# Fitting a nanobody to a polymerase beta domain

A phenylalanine projects from a helix of the target, a DNA polymerase beta domain protein region from Methanomicrobiaceae, and meets the loops of a 120-residue nanobody. Every verdict on binding here comes from a prediction, and the structures too are computed rather than measured.

Target: MYQMCRINIEESEGSFESLKLEIKRLAGKIRLRWNVERIILYGSVARGDYNEASDVDLLVVADFKERFHKRPGEIMEMTELPVEAICYTKEEFGEMLKRQNSFVCTILDEGILI

Starting binder: EVQLVESGGRLVRTGGSLRLSCAASGLTLGDYFMSWFRQAPGKEREVVADISLSGSVTWHADFVKGRFTISRDNAKNTVYLQMNSLKPEDTAVYYCARYDPFRPGTPDHWGQGTQVTVSS

Predicted starting complex, target first:
């Protein structure tokens, strides 16, 4: 079924339930740091076809004050999960939606709100 | 085939103003976060300002805050840097740069640069 041995830092807890718990913990930390509009899990983890090499792909829309290229690092420091974060402000996300940006459209097609 | 071409750099007196342009070809600038950097002789390249996809969110380095303003016109596929109250220490080659929206650690494309010289 699902194989989540190496993504999760605590292999002794059962990989799928441990992964879900750690993603929820991360989302909580993100919501404590910024005023979050949405967090979307996408990619292989969201589709359920992930493996040990998979990243945890997140789109975070929040009131970031940090420079664009610094935002993913702030999230990566909150967790030991192999997160690849894309971080937009509400305004930036709204502009991408208006333009029907292919990156954003793909994320919305396959993503799960968390 | 992605090209960023800066223009507008020239010699100006202290206290003067200048507007730099960065025109793009081979890409739609509205899809990218953009920035201006500068490099003075003998110094490392340093970021001056950043701008979001639509221009609604900007950031400026402290050493230019209140004097420089980054903007963009996506219909013209162009990014601008308005430079006011220029000082001799603003003398540098100015570069525009593009960030990969999924890998934003380092710009992935640079222009050739435009020289700004501020005389006392």

Numbering runs sequentially along each chain and follows no antibody scheme. The phenylalanine is target Phe68, initially touched by binder Phe33 in the CDR1 loop and by Tyr99 and Pro104 in CDR3. Binder Asp31 and Asp50 form salt bridges with target Arg99 and Arg67, respectively. Each mutant is built from the running best and compared with it.

## CDR3 beside target Phe68

Q: Does p.Pro104Gln weaken the interaction between binder and target?

A: No, the predicted interaction tightens. The proline rests against target Phe68, His69 and Pro72. Glutamine gives up His69 but reaches target Ile86 and Cys87, hydrogen bonding to the latter's backbone, while binder Pro101 gains contact with target Met96. The longer, polar side chain may help by reaching that backbone. This mutant becomes the running best.

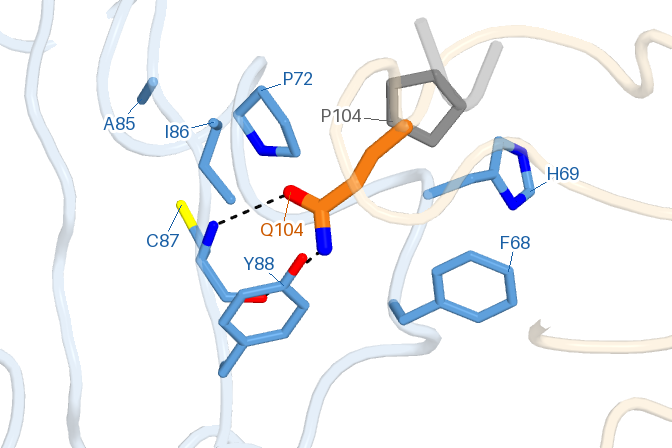
The site of p.Pro104Gln, with the old side chain gray, the new one orange, and target residues including Phe68 and Cys87 blue. Here and below, any dashes link polar atoms that lie close in one sampled model; some don't hold up in repeat predictions, and the text doesn't count them.

Q: Briefly: p.Tyr99Gln and binding?

A: No appreciable effect is predicted. Both side chains lie against target Phe68 and His69, and a hydrogen bond to target Arg67 gives way to one with His69. The exchange appears even, and the running best keeps its tyrosine.

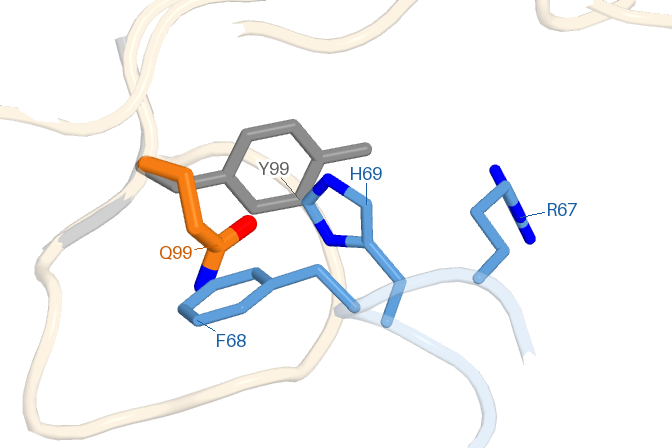
Replacement p.Tyr99Gln beside target Arg67, Phe68 and His69.

## CDR2 beside target Glu95

Q: Good or bad for binding: p.Ser54Gly?

A: Good, by prediction. The serine's side-chain contacts with target Glu95 disappear, but its backbone hydrogen bond survives, and the backbones of binder Gly55 and Ser56 now bond to Glu95 too. Glycine's flexibility probably lets the loop curl its amide groups around the carboxylate. Gly54 is carried forward.

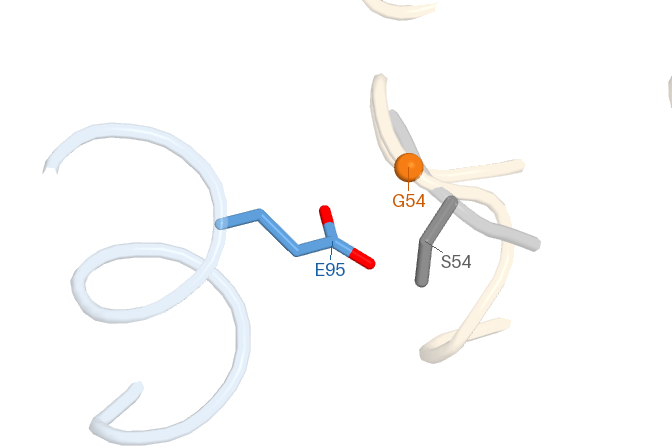
Replacement p.Ser54Gly beside target Glu95.

Q: What's the effect of p.Ser56Lys on binding?

A: Negative, and strongly so in the prediction. Lysine keeps the backbone bond to target Glu95 but loses the one made by serine's hydroxyl, and it brings a positive charge near target Lys98. The lost bond and the repulsion could both contribute. The binder keeps Ser56.

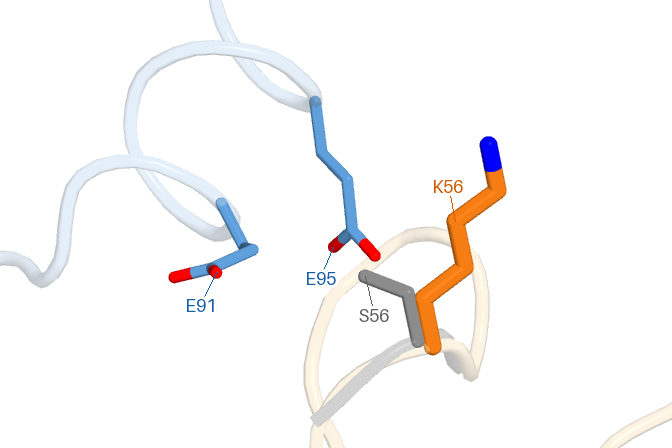
Replacement p.Ser56Lys with target Glu91 and Glu95.

Q: Hypothetically, would p.Gly54Arg make this binder worse or better?

A: Far worse, as modelled. Arginine retains the backbone bond to target Glu95 and leans against that residue, yet binder Gly55 loses its own bond to it. Since glycine also outperforms serine here, the shape of the turn seems to matter more than an opposite charge. Gly54 stays.

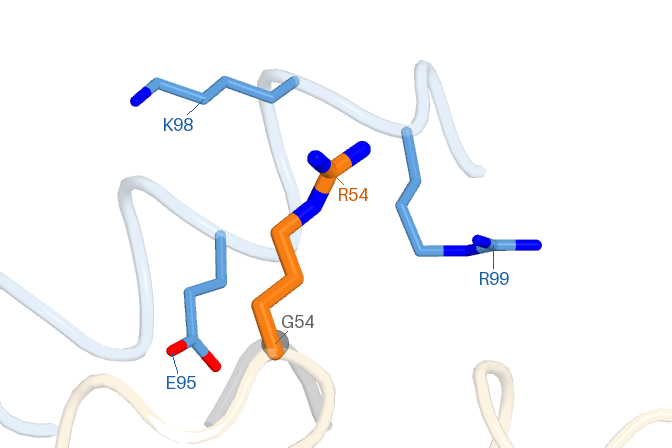
Replacement p.Gly54Arg near target Glu95, Lys98 and Arg99.

## The aromatic residues of CDR3

Q: Is the binder worse after p.Tyr99Leu than the running best is?

A: No, it is expected to bind about the same. Leucine keeps contact with target His69 and lets go of Phe68, while the backbone of binder Gly105 gains a hydrogen bond to His69. As with glutamine, the ring looks dispensable, though the replacement is not kept.

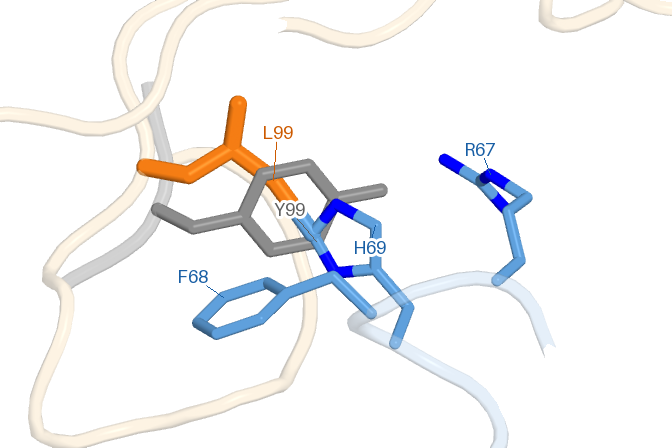
Replacement p.Tyr99Leu facing target Arg67, Phe68 and His69.

Q: Does p.Phe102Leu weaken the interaction?

A: No, the computed interaction is essentially unaffected. Phenylalanine touches target Ile86, Met96, Asn101, Phe103 and Val104, whereas leucine reaches only Ile86 and Phe103. Those remaining hydrophobic contacts may be enough. The running best is unchanged.

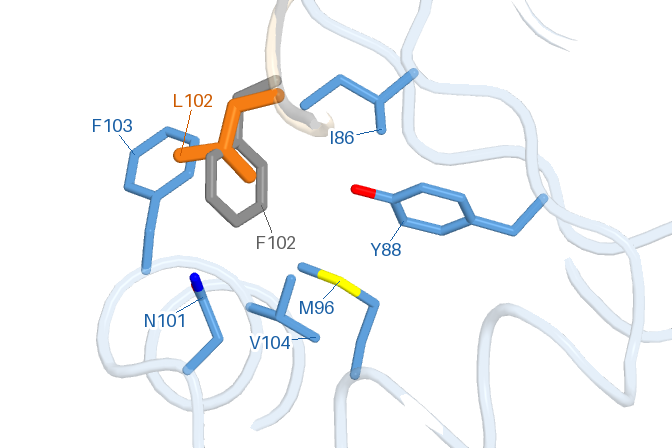
Replacement p.Phe102Leu among target Ile86, Met96, Phe103 and Val104.

## Across the three loops

Q: Briefly: p.Ser52Lys and binding?

A: It severely impairs predicted binding. The serine hydrogen bonds to target Glu95, and with lysine the binder cannot be placed reliably on the target. Crowding is plausible, but there are no trustworthy new contacts to confirm it. The binder keeps Ser52.

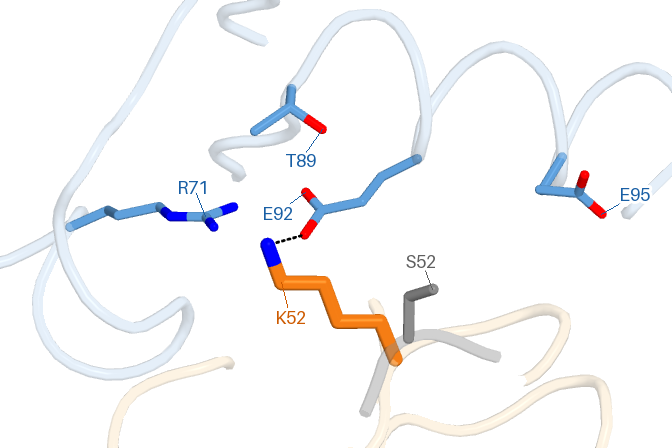
Replacement p.Ser52Lys with target Arg71, Thr89, Glu92 and Glu95.

Q: Good or bad for binding: p.Val57Leu with p.Phe102Trp?

A: Very bad, by prediction. Binder Leu57 adds target Glu91 to valine's contact with Glu92, while binder Trp102 holds only target Ile86 and Phe103. Binder Gly55 and Pro101 also lose target Glu95 and Met96, respectively. Extra bulk may displace the loops, but neither replacement can be blamed alone, and neither is kept.

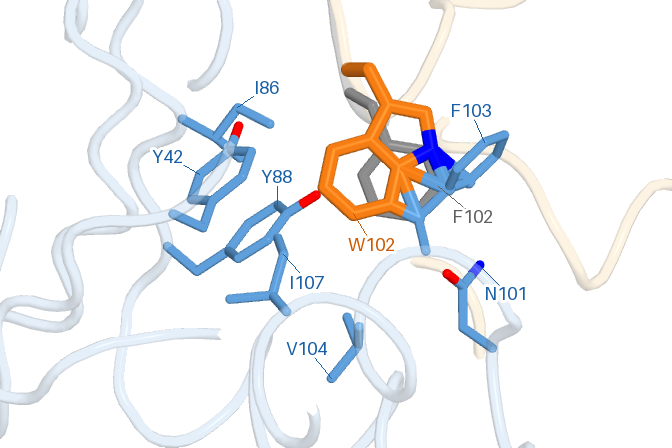
Replacement p.Phe102Trp among target Ile86, Tyr88, Phe103 and Val104.

Q: What's the effect of p.Thr28Asp with p.Gln104Leu?

A: Positive, the prediction says. Binder Thr28 only grazes target Arg99, whereas aspartate forms a salt bridge with it. Binder Leu104 gives up target Pro72 and the bond to Cys87, settling against target Phe68 and Tyr88. Charge pairing and hydrophobic packing both make chemical sense, though their shares cannot be separated. Both replacements enter the running best.

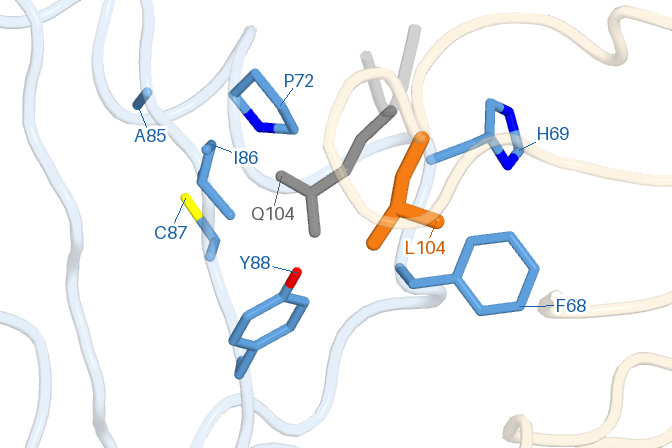
Replacement p.Gln104Leu near target Phe68, Pro72, Cys87 and Tyr88.

## The start of CDR2

Q: Hypothetically, would p.Leu53Asp make this binder worse or better?

A: Much worse, as computed. Leucine lies against target Glu95, Met96 and Arg99. Aspartate bonds to target Arg99 and Asn101, but sets a negative charge beside Glu95, and binder Asp28 loses its salt bridge. Binder Pro101 and Phe102 also part from Met96. Repulsion and lost packing probably outweigh the new bonds, and leucine stays.

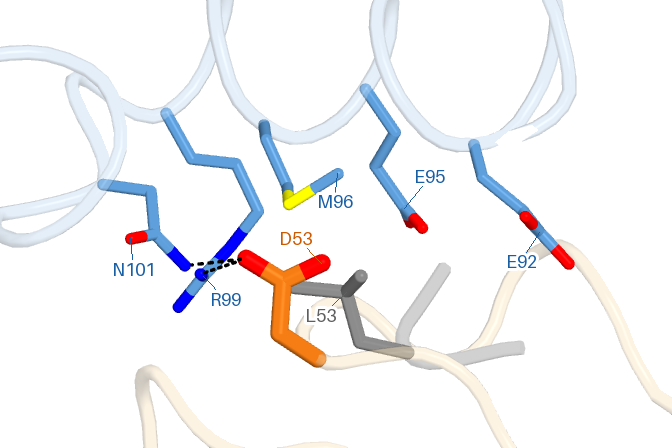
Replacement p.Leu53Asp among target Glu95, Met96, Arg99 and Asn101.

Q: Is the binder worse after p.Asp50Thr and p.Ile51Leu than the running best is?

A: Yes, it is predicted to bind far worse. Binder Asp50 pairs with target Arg67 and touches Phe68, which binder Ile51 scarcely reaches. The mutant has no dependable bound arrangement. Removing the salt bridge is a likely cause, though the pairing leaves this unproven. Both replacements are dropped.

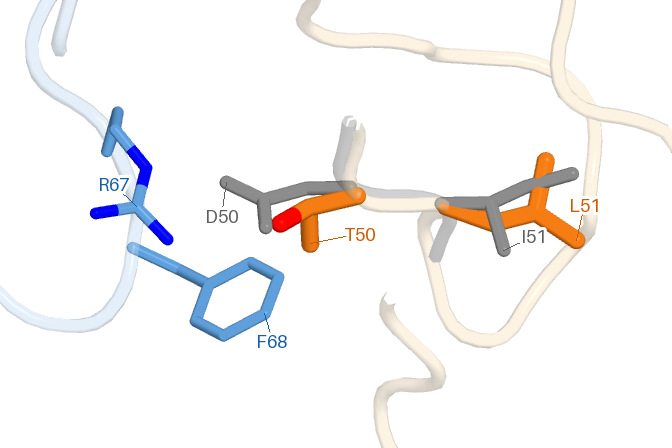
Replacements p.Asp50Thr and p.Ile51Leu, overlaid on the earlier design's pose, with target Arg67 and Phe68.

Q: Does p.Ser52Glu weaken the interaction?

A: Yes, it greatly weakens the modelled interaction. Glutamate rests against target Glu92 instead of bonding to Glu95, and binder Leu53 and Gly54 lose their backbone bonds to Glu95. Long side chains of either charge fare badly here, which suggests a size limit, perhaps compounded by repulsion in this case. Serine stays.

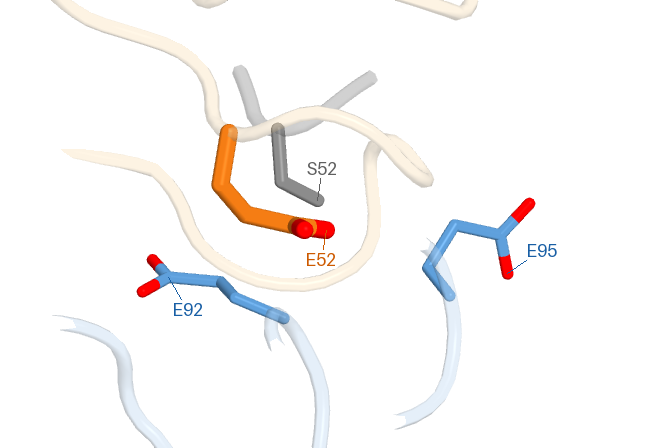
Replacement p.Ser52Glu beside target Glu92 and Glu95.

## CDR1 and its neighbouring loops

Q: Briefly: p.Phe33Tyr and binding?

A: It impairs predicted binding. The ring still meets target Phe68, Tyr88 and Glu92, and its hydroxyl bonds to Glu92. However, binder Leu53 loses its backbone bond to target Glu95, and binder Leu104 leaves Tyr88. Making room for the hydroxyl may disturb these neighbours. Phenylalanine is retained.

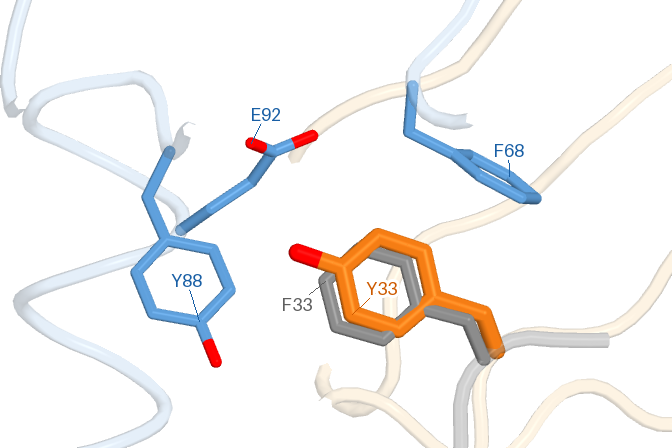
Replacement p.Phe33Tyr against target Phe68, Tyr88 and Glu92.

Q: Good or bad for binding: p.Ser52Lys, now that the binder carries Asp28 and Leu104?

A: Bad again, by a wide predicted margin. The hydroxyl that bonds to target Glu95 is removed, and no convincing complex emerges. The changes elsewhere apparently cannot compensate, and the running best stands.

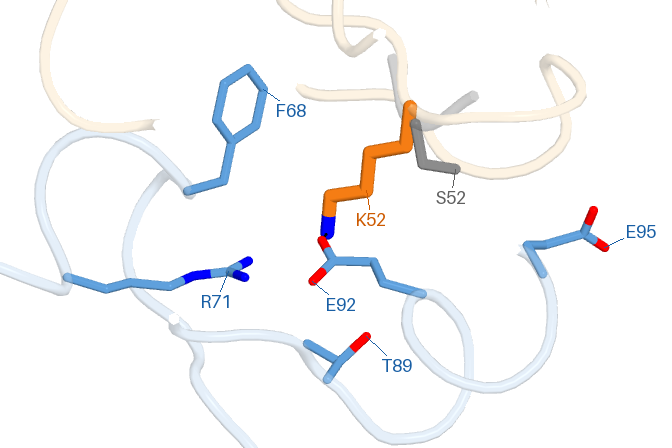
Replacement p.Ser52Lys with target Phe68, Arg71, Glu92 and Glu95.

Q: What's the effect of p.Gly30Ser with p.Phe102Tyr?

A: Negative, as computed. Binder Ser30 hydrogen bonds to target Arg99, which glycine hardly reaches. Binder Tyr102 bonds to target Asn101 but loses Ile86 and Val104. Trading hydrophobic contact for polar bonds may be costly, although neither replacement is tested alone. Neither is carried forward.

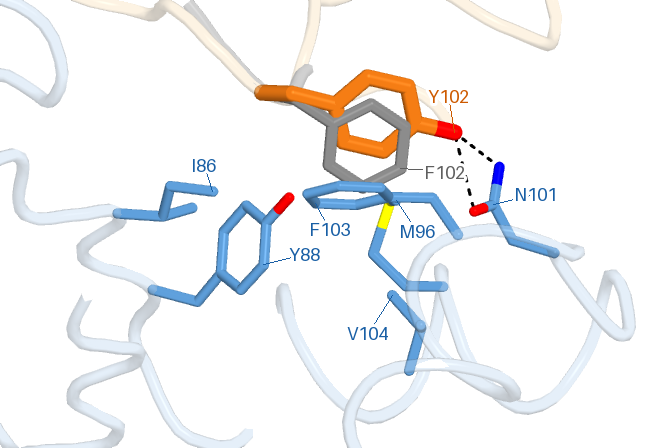
Replacement p.Phe102Tyr among target Ile86, Asn101, Phe103 and Val104.

Q: Hypothetically, would p.Phe33Leu with p.Ser56His make this binder worse or better?

A: Far worse, according to the prediction. Binder Leu33 keeps target Phe68 and Tyr88 but loses Glu92, and binder His56 lacks serine's side-chain bond to target Glu95. Binder Gly55 loses its bond as well, and Leu53 packs less extensively. A loosened hold on Glu95 could explain the pair's result, and both are set aside.

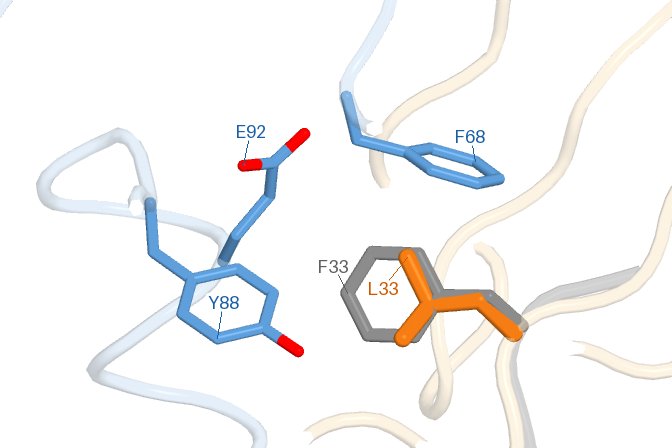
Replacement p.Phe33Leu beside target Phe68, Tyr88 and Glu92.

## CDR2 beside target Met96

Q: Is the binder worse after p.Leu53Lys than the running best is?

A: Yes, it is expected to bind much worse. Leucine sits against target Glu95, Met96 and Arg99, while the lysine mutant's placement is too uncertain to interpret. Taken with the aspartate result, this suggests that the spot suits an uncharged, hydrophobic side chain. Leucine remains.

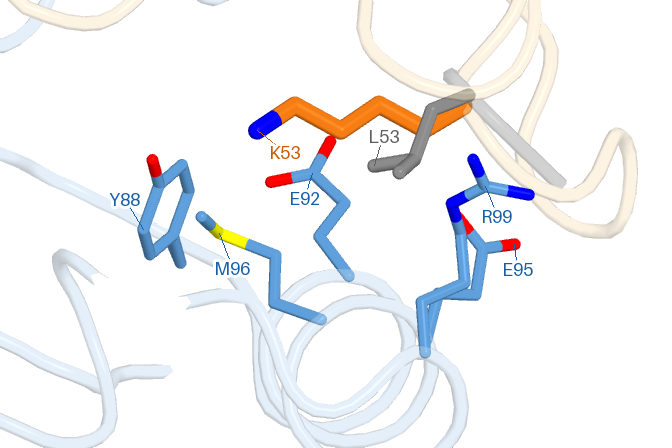
Replacement p.Leu53Lys with target Glu95, Met96 and Arg99.

Q: Do p.Phe33Leu and p.Leu53Ile together weaken the interaction?

A: Yes, they weaken the predicted interaction. Binder Leu33 again misses target Glu92. Binder Ile53 keeps target Glu95 and Met96 but loses Arg99, and binder Pro101 slips off Met96. Poorer packing may outweigh new hydrogen bonds elsewhere, though the cost cannot be assigned to either replacement. Neither is adopted.

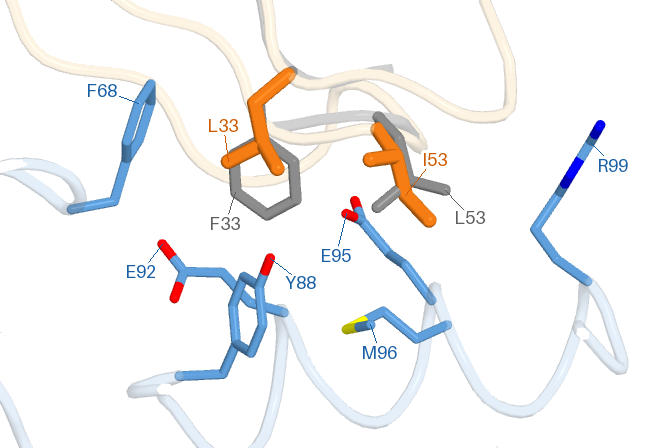
Replacements p.Leu53Ile and p.Phe33Leu with target Phe68, Tyr88, Glu92, Glu95, Met96 and Arg99.

## The whole interface

The overall best design carries p.Thr28Asp, p.Ser54Gly and p.Pro104Leu, the last reached by way of glutamine. It is predicted to bind far better than the start, and its modelled interface is a confident one.

Final binder: EVQLVESGGRLVRTGGSLRLSCAASGLDLGDYFMSWFRQAPGKEREVVADISLGGSVTWHADFVKGRFTISRDNAKNTVYLQMNSLKPEDTAVYYCARYDPFRLGTPDHWGQGTQVTVSS

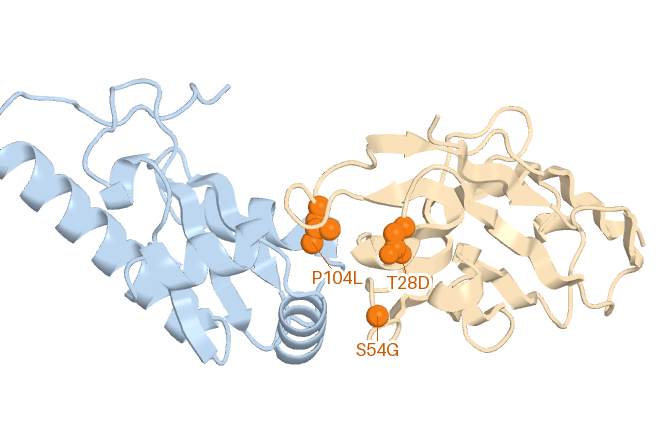
The final complex, with the target pale blue, the binder pale orange, and side chains that differ from the start as orange spheres.

The predictions favor a compact CDR2 turn around target Glu95. Binder Ser52 and Ser56 supply hydroxyls, the backbone from Leu53 through Ser56 supplies further hydrogen bonds, and glycine is the best residue tried at position 54.

They also favor hydrophobic cover beside that turn: binder Leu53 on target Met96, binder Phe33 and Leu104 on target Phe68 and Tyr88, and phenylalanine or leucine at binder position 102 against target Ile86 and Phe103. Binder position 99 is more forgiving, accepting tyrosine, glutamine or leucine. Acidic side chains meet the target's arginines, with binder Asp50 at Arg67 and binder Asp28 and Asp31 at Arg99, although their individual contributions are not isolated.

The predictions argue against long or charged side chains at binder positions 52, 54 and 56, either charge at 53, and a ring hydroxyl at 33. On this target, a new polar bond is unlikely to improve predicted binding if it disturbs the turn around Glu95 or the hydrophobic packing next to it.